Q: What does the surface covered by this nanobody look like? The target is a Clan AA aspartic protease from the TACK group, possibly one domain of it, with this sequence: MGVRVRIRVVLKNGKSLGTVALVNTGFEAPVAQLLLPVKAAEQLGLWPNLPDEAVVEIYDTAGGPTRVYKIPSGAGVSILTEEGESRRVLSDIVISHIEVEALISDKLAEELVLTIEKPGEGLWRFRGEEKERRSEKPEYWM
The starting nanobody, numbered sequentially along its chain, is: DVQLVESGGGLVQPGGSLRLSCAASESIFNVDRQAWYRQGPGEQRELVAVIVDGDIILYADSVKGRFTISRDNAKNMVYLLMSNLRPEDTAVYYCNRRLRDPWGQGTQVTVSS

Co-folded model of the target and the binder:
């Protein structure tokens, strides 16, 4: 199924959002990216009023090309656990009209120091820690 | 590659009903999502209704209470029952499964007084 983690997204202007995001193996991007469903982006004030630096891109998905809206270096992303908040990682924000949950790119997962132990069992840990953690339940935005 | 064929669209008056069908050429077992999307003139394709995690059903706010998504895994079919249709529901409707398959041609729904 995949591994889901609870994250906090903090914009430059201080607005923030907590949600569960899927660590999406094969979300190939040259830099750290967090994909947000448009409904989550609305709650952050990023849609429909995109920041001036936003760009339109066409992403190839398994279902075909789709238009997305990218905000370079749009937010700090951290993982929330019962023990607290991880360090914050600067990430692009990608807004998608066809996805229903937040997706963490492979590069963002690396910078958040995530290690997937047993993807079929939903087990993960921070690199260098022995504590295994279970995947969160999905959170959907529609 | 799975081929998806949408059907059941047409011209209908406001307040009317239509049932859309999506036939898949292979089993839809083992996919996490079956969904209907729509695209109006000059608009981006948007999610209308989805079945996720096998049993969780979600609807866009604009269609809640009027549209019902369902499926028949044995027949490889996904359905969208549309009731109390409005002019703003006019669009080409598409089905897809976690965006794993090429988009089909879709089925046109036109709601006009």
């Amino acid at each position: 199924m995949g591994v889901r983690v609870r994250i906090r997204v903090v914009l430059k202007n201080g607005k923030s959002l907590g949600t569960v995001a899927l660590v999406n193996t094969g979300f190939e991007a040259p830099v750290a990216q967090l994909l947000l469903p448009v409904k989550a982006a609305e709650q952050l004030g990023l849609w429909p009023n995109l920041p001036d630096e936003a760009v339109v891109e066409i992403y190839d998905t398994a279902g075909g090309p789709t238009r997305v809206y990218k905000i370079p270096s749009g937010a700090g992303v951290s993982i929330l656990t019962e023990e607290g908040e991880s360090r914050r990682v600067l990430s692009d924000i990608v807004i998608s009209h066809i996805e229903v949950e937040a997706l963490i790119s492979d590069k963002l997962a690396e910078e958040l120091v995530l290690t997937i132990e047993k993807p079929g069992e939903g087990l993960w840990r921070f690199r260098g820690e022995e504590k295994e953690r279970r995947s969160e339940k999905p959170e959907y935005w529609m | 590659d799975v081929q998806l064929v949408e059907s059941g669209g047409g011209l209908v008056q406001p307040g009317g009903s239509l049932r859309l069908s999506c036939a898949a050429s292979e089993s839809i077992f083992n996919v996490d999502r079956q969904a209907w999307y729509r695209q109006g003139p000059g608009e981006q394709r948007e999610l209308v209704a989805v079945i996720v995690d096998g049993d969780i059903i979600l609807y866009a706010d604009s269609v809640k209470g009027r549209f019902t998504i369902s499926r028949d895994n044995a027949k490889n079919m996904v359905y969208l029952l549309m009731s109390n249709l409005r002019p703003e529901d006019t669009a080409v409707y598409y089905c897809n499964r976690r965006l794993r398959d090429p988009w089909g041609q879709g089925t046109q729904v036109t709601v006009s007084s």

A: It is a mixed surface. Target residues M1, I98, V100, L103, Y140 and M142 offer nonpolar or aromatic contacts, E99 and E101 add negative charge, R4 adds positive charge, and the loop from T61 to G64 exposes backbone. In the starting model, binder R33 forms a salt bridge with target E99, L58 packs against target Y140 and M142, and L99 sits on target I98. Every structure here, and every effect on binding, is calculated by computer; none is a laboratory result.

Q: Round 1 is L58I+L99I. L58, in CDR2, packs on target Y140 and M142; L99, in CDR3, packs on target I98 and pairs backbone to backbone with A62 and G63. Is the variant a poorer predicted binder than the running best, here the starting design?

A: Yes, a poorer predicted binder, so the start remains the running best. The model settles on no reliable pose, so there are no new contacts to read. Both replacements keep a nonpolar side chain of similar size, and the contacts don't explain the drop.

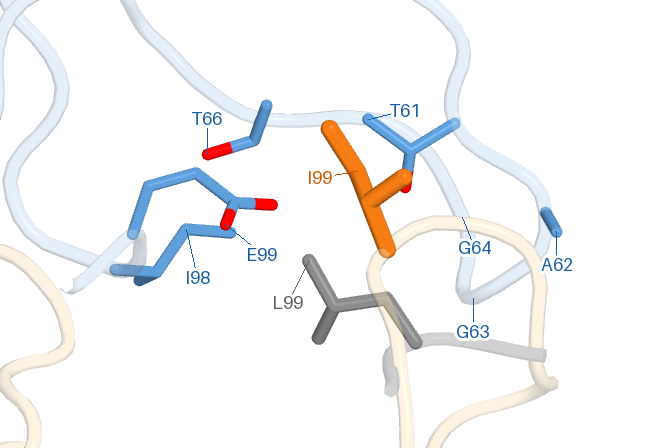
L99I, with the old side chain in gray, the new one in orange and target residues in blue, including A62, G63 and I98; the variant is laid onto the earlier design's pose. The close-ups each come from a single predicted structure, whose polar contacts are dashed; only those that persist from model to model count as bonds in the text.

Q: Round 2 is D53Y+N96T. D53, in CDR2, hydrogen-bonds to target Y140, while N96, in CDR3, has no steady target contact. True or false: this makes the nanobody a weaker predicted binder.

A: True, and by a large margin; the running best is unchanged. The interface isn't modelled with confidence. Tyrosine is far bulkier than aspartate and lacks its charge, which may matter at 53, but the pair of replacements can't be separated.

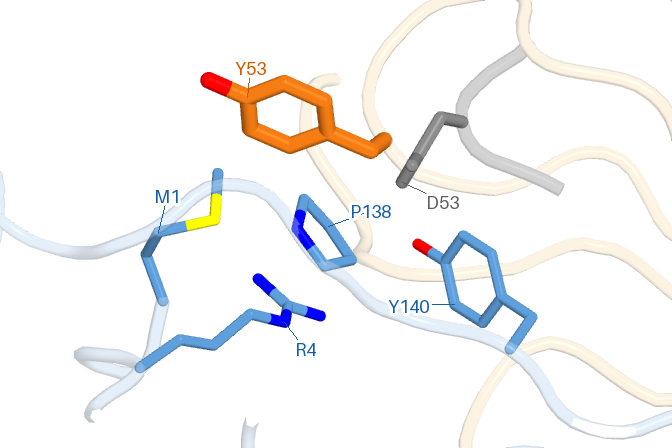
D53Y beside target residues M1, R4, P138 and Y140.

Q: Round 3 is V52D+R100F. V52, in CDR2, packs on target Y140; R100, in CDR3, only grazes A62 and G63. What happens to predicted affinity?

A: Predicted affinity rises, and both replacements are carried forward. D52 still packs on target Y140 and now hydrogen-bonds to it. F100 packs on target G26, F27, L35, Y59, T61 and L103, plausibly because a large aromatic ring suits these mostly nonpolar neighbors. Elsewhere, R33 adds a salt bridge with target E101, while D53 loses its hydrogen bond to Y140. Which replacement helps more is unresolved.

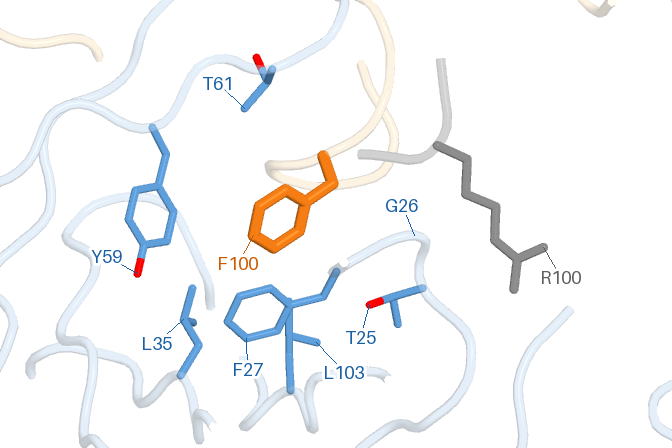
R100F near target residues F27, L35, Y59 and L103, with the old binder laid onto the new pose.

Q: Round 4 is R33Y+D53V+D101Q. R33, in CDR1, now bridges target E99 and E101; D53 has no steady contact, and D101, in CDR3, just brushes G63. Is this a poorer predicted binder than the running best?

A: Yes, much poorer, so the round 3 design stays. No dependable pose emerges. Tyrosine can't form arginine's salt bridges, which is one possible factor, but three replacements arrive together and none can be singled out.

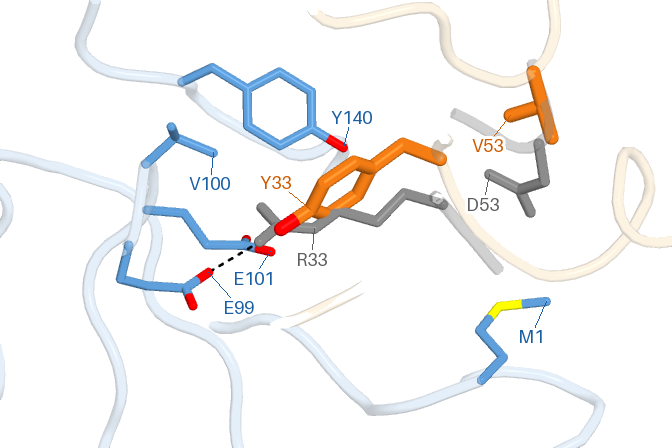
R33Y and D53V near target residues E99, V100, E101 and Y140.

Q: Round 5 is D32N+L99I. D32, in CDR1, has no steady contact. L99 now packs on target T61, T66, I98 and E99, and its backbone hydrogen-bonds to E99. True or false: the nanobody becomes a weaker predicted binder.

A: True, it becomes weaker, and the running best holds. Again the predicted pose is too uncertain to interpret. Both replacements are modest in size, and nothing in the contacts accounts for the result.

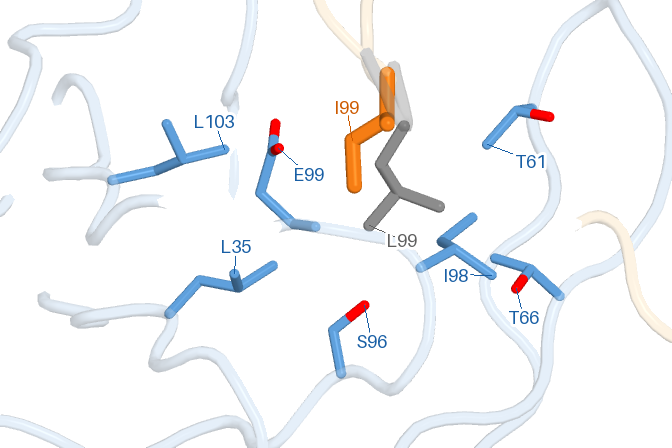
L99I among target residues L35, T61, T66, I98 and E99.

Q: Round 6 is D52Q+L99V. D52 packs on and hydrogen-bonds to target Y140; L99 keeps the contacts just described. How does predicted affinity change?

A: Predicted affinity falls sharply, and neither replacement is kept. The model gives no trustworthy placement. Valine is smaller than leucine, so thinner packing at 99 may contribute, but so may the loss of aspartate's charge at 52.

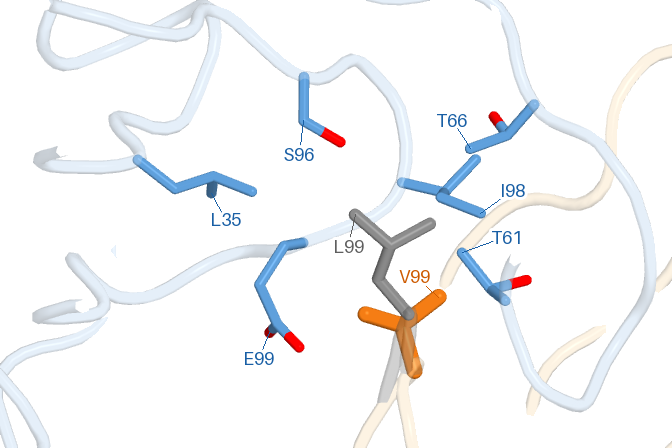
L99V among target residues L35, T61, T66, I98 and E99.

Q: Round 7 is L99I+D101F. L99 starts from those same contacts, and D101 from its faint touch on target G63. Is the variant a poorer predicted binder than the running best?

A: No, an equivalent one by prediction, and the running best stays as it is. I99 packs on target L35, I98 and E99 and keeps the backbone hydrogen bond to E99. F101 merely skims target T25, and F100 loses its packing on G26. Isoleucine matches leucine in size and nonpolar character, which probably explains the tolerance at 99.

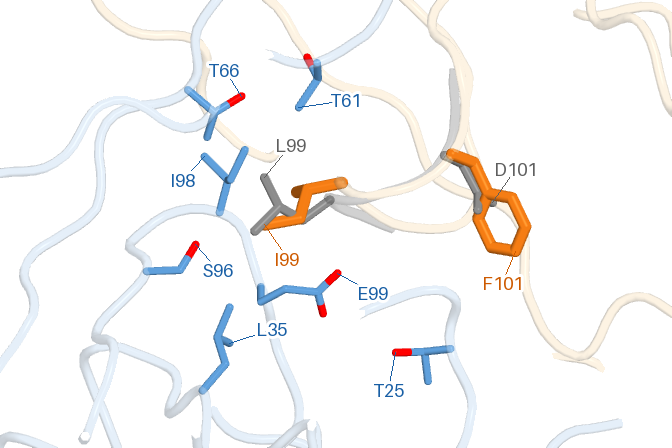
L99I and D101F with target residues T25, L35, I98 and E99.

Q: Round 8 is D52V+I56T+F100R. D52 and I56, both in CDR2, pack on target Y140, with D52 also hydrogen-bonded to it; F100 packs on target G26, F27, L35, Y59, T61 and L103. True or false: this weakens predicted binding.

A: True, it becomes a weaker predicted binder, and the running best is retained. V52 packs on Y140 without the hydrogen bond, T56 has no steady contact, and R100 only grazes A62 and G63. D53 regains a hydrogen bond to Y140, but L99 loses its backbone bond to E99. Swapping an aromatic ring for a charged chain among nonpolar residues is a likely part of the loss, though not an isolated one.

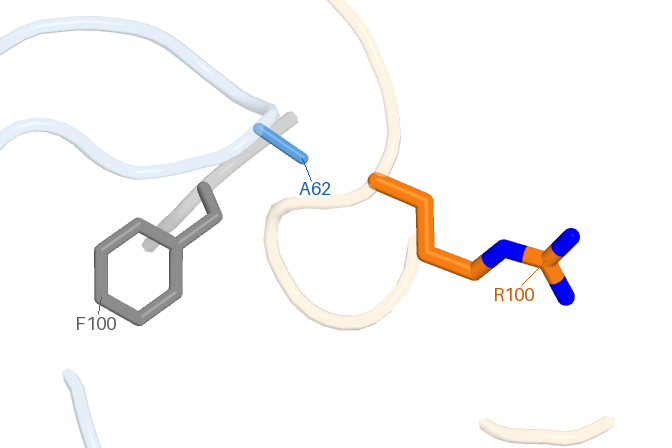
F100R beside target residue A62, with the old binder laid onto the new pose.

Q: Round 9 is R98K+F100L. R98, in CDR3, packs on target L22 and T25 despite the like charge of nearby R4; F100 has the broad packing already described. What is the effect on predicted affinity?

A: Predicted affinity falls, and the running best stands. K98 has no steady target contact, and L100 scarcely meets G26 and A62. Leucine is smaller than phenylalanine and has no ring, so lost packing at 100 is a reasonable inference, with K98 possibly sharing the cost.

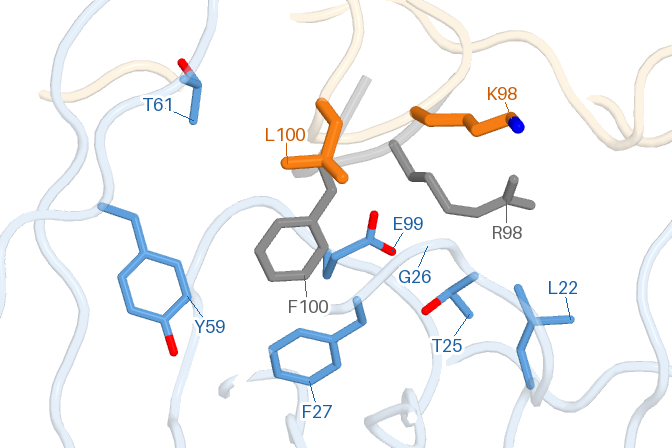
R98K and F100L near target residues L22, T25, F27, Y59 and E99.

Q: Round 10 is R33Q+D53P. R33 bridges target E99 and E101, and D53 has no steady contact. Is this a poorer predicted binder than the running best?

A: Yes, far poorer, so both replacements are dropped. The computed complex has no pose worth reading. Glutamine is neutral and can't keep the salt bridges, while proline is rigid; either could contribute.

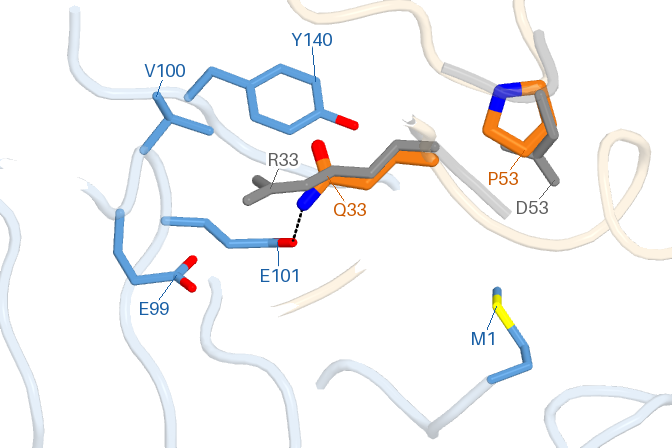
R33Q and D53P near target residues M1, E99, E101 and Y140.

Q: Round 11 is D53E+L99I. D53 still lacks a steady contact, and L99 packs on target T61, T66, I98 and E99 with its backbone bonded to E99. True or false: the nanobody becomes a weaker predicted binder.

A: False, it becomes a stronger one by prediction, and this is the new running best. E53 forms a salt bridge with target R4, and I99 packs on L35, I98 and E99 with the backbone bond intact. Glutamate is longer than aspartate with the same charge, which may let it reach R4. The pair is still tested only together.

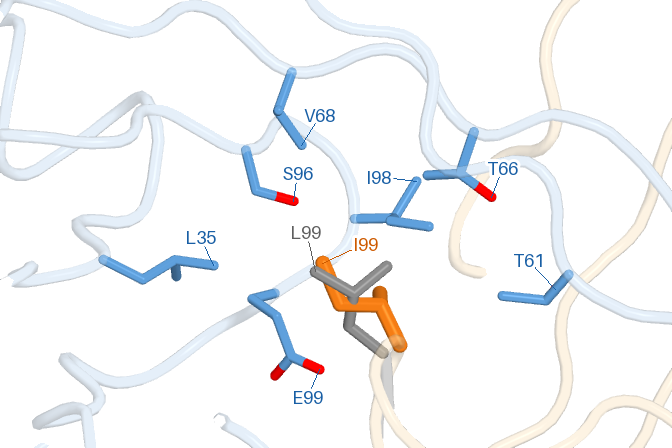
L99I among target residues L35, T61, T66, I98 and E99.

Q: Round 12 is Q34M+D52P+I99L. Q34, in CDR1, has no steady contact; D52 packs on and hydrogen-bonds to target Y140; I99 has the contacts just given. How does predicted affinity change?

A: Predicted affinity drops steeply, and the round 11 design stays. M34 still has no steady contact, P52 packs on Y140 without the hydrogen bond, and L99 packs on T61 and I98 but loses the backbone bond to E99. I56 also leaves Y140. Proline's side chain has no polar group to replace aspartate's, a plausible contributor among three.

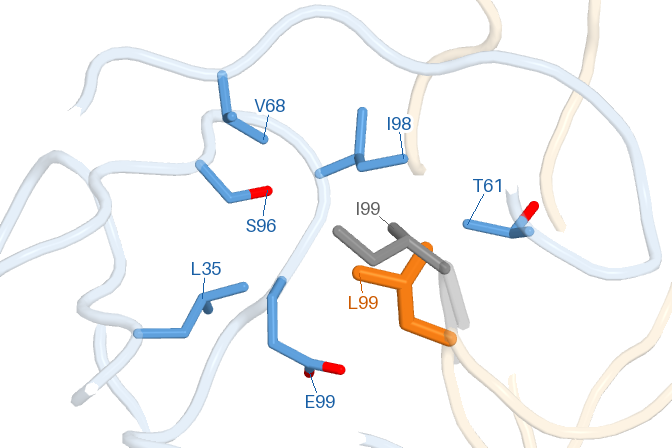
I99L among target residues L35, T61, I98 and E99.

Q: Round 13 is F29T+D32N+R33Q, all in CDR1. F29 has no steady contact, D32 just touches target M1, and R33 bridges target E99 and E101. Is the variant a poorer predicted binder than the running best?

A: No, a better one by prediction, and all three replacements are carried forward. N32 packs on target M1 and L22, and its side chain hydrogen-bonds to the backbone of G2. T29 remains without steady contact, and Q33 has only slight contact with E99, V100 and E101. R98 now forms a salt bridge with E99, which may offset the charge lost at 33. The gain belongs to the set.

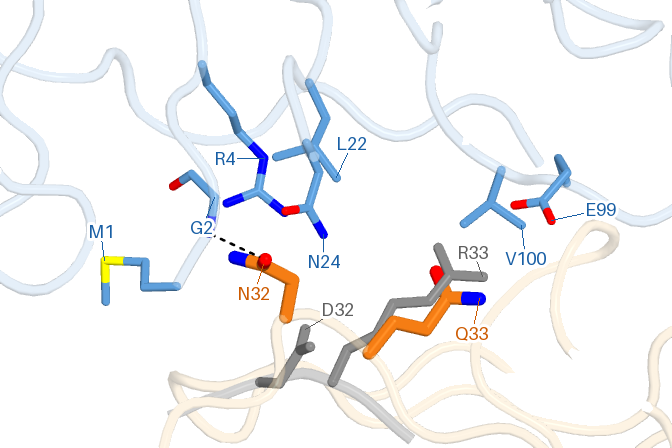
D32N and R33Q near target residues M1, G2, L22, E99 and V100.

Q: Round 14 is V31A+Q34M. Neither residue, both in CDR1, has a steady target contact. True or false: this makes the nanobody a weaker predicted binder.

A: False, its predicted binding strengthens, and the pair joins the running best. A31 and M34 still don't touch the target steadily; the one new contact is N30 packing on target M1. That is too little to explain the gain with any confidence.

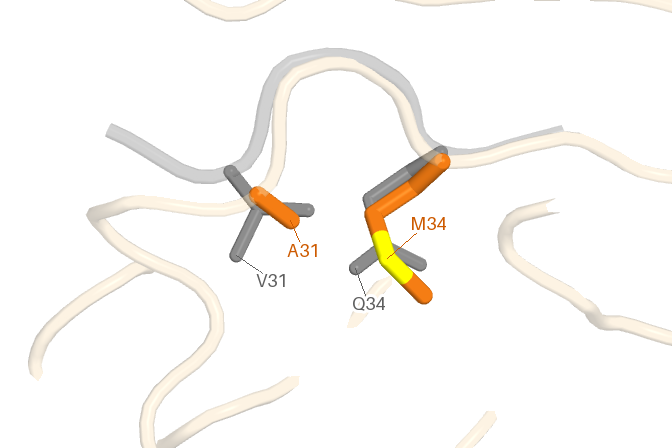
V31A and Q34M, with no target residue close enough to be drawn.

Q: Round 15 is L58R+Y59G. L58 packs on target V100, Y140 and M142, and the binder's Y59, also in CDR2, lightly touches M142. What happens to predicted affinity?

A: Predicted affinity falls by a large amount, and the round 14 design remains the running best. No confident arrangement is available. A charged arginine probably suits V100 and M142 less well than leucine, and glycine removes the side chain at 59, so the blame stays shared.

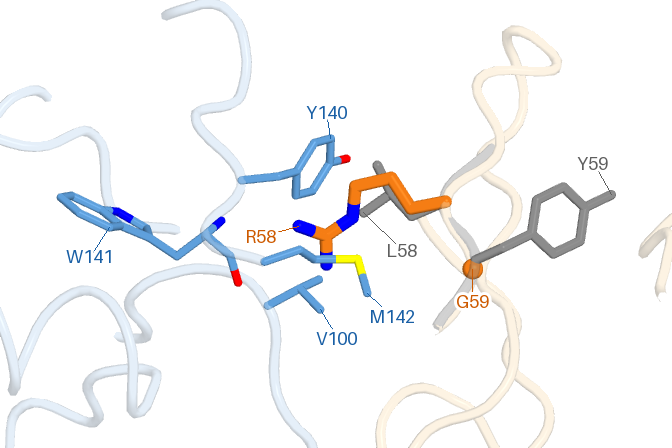
L58R and Y59G near target residues V100, Y140 and M142, with the variant laid onto the earlier design's pose.

Q: Which design is the overall best?

A: The one from round 14, predicted to bind far better than the start. It combines V52D, R100F, D53E, L99I, F29T, D32N, R33Q, V31A and Q34M. Its sequence is: DVQLVESGGGLVQPGGSLRLSCAASESITNANQMAWYRQGPGEQRELVAVIDEGDIILYADSVKGRFTISRDNAKNMVYLLMSNLRPEDTAVYYCNRRIFDPWGQGTQVTVSS

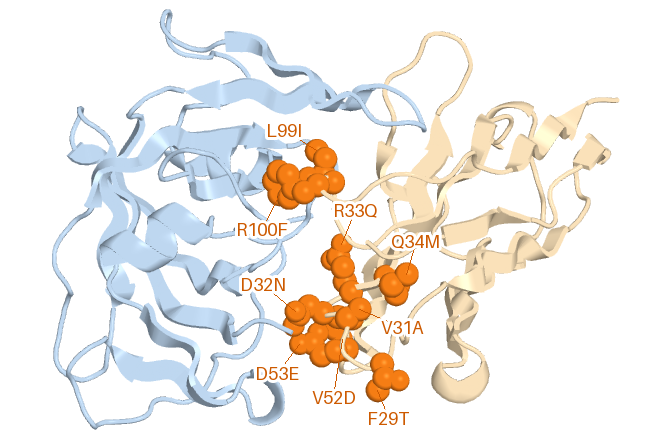
The whole final complex, with the target in pale blue, the binder in pale orange and the side chains that differ from the start as orange spheres.

Q: What, then, does this target want from a binder?

A: The predictions favor a large aromatic at 100, where phenylalanine packs on target F27, L35, Y59 and L103; arginine and leucine there both appear in weaker variants. At 99 they favor leucine or isoleucine, resting on I98 with a backbone bond to E99, though results with isoleucine depend on its companions. At 52, aspartate both packs on and hydrogen-bonds to Y140, and variants with glutamine, valine or proline all fare worse. At 53, glutamate pairs with R4, while tyrosine, valine and proline appear only in much weaker variants. Leucine at 58 suits V100, Y140 and M142.

In CDR1, asparagine at 32 reaches the backbone of G2, and arginine at 98 pairs with E99 and E101, which may be why glutamine at 33 is acceptable in the final setting but not in round 10. The things to avoid are charge or lost bulk at 100, and arginine at 58. Most of these replacements are tested in company, so each lesson is a lead rather than a rule, and the benefit of A31 and M34 remains unexplained.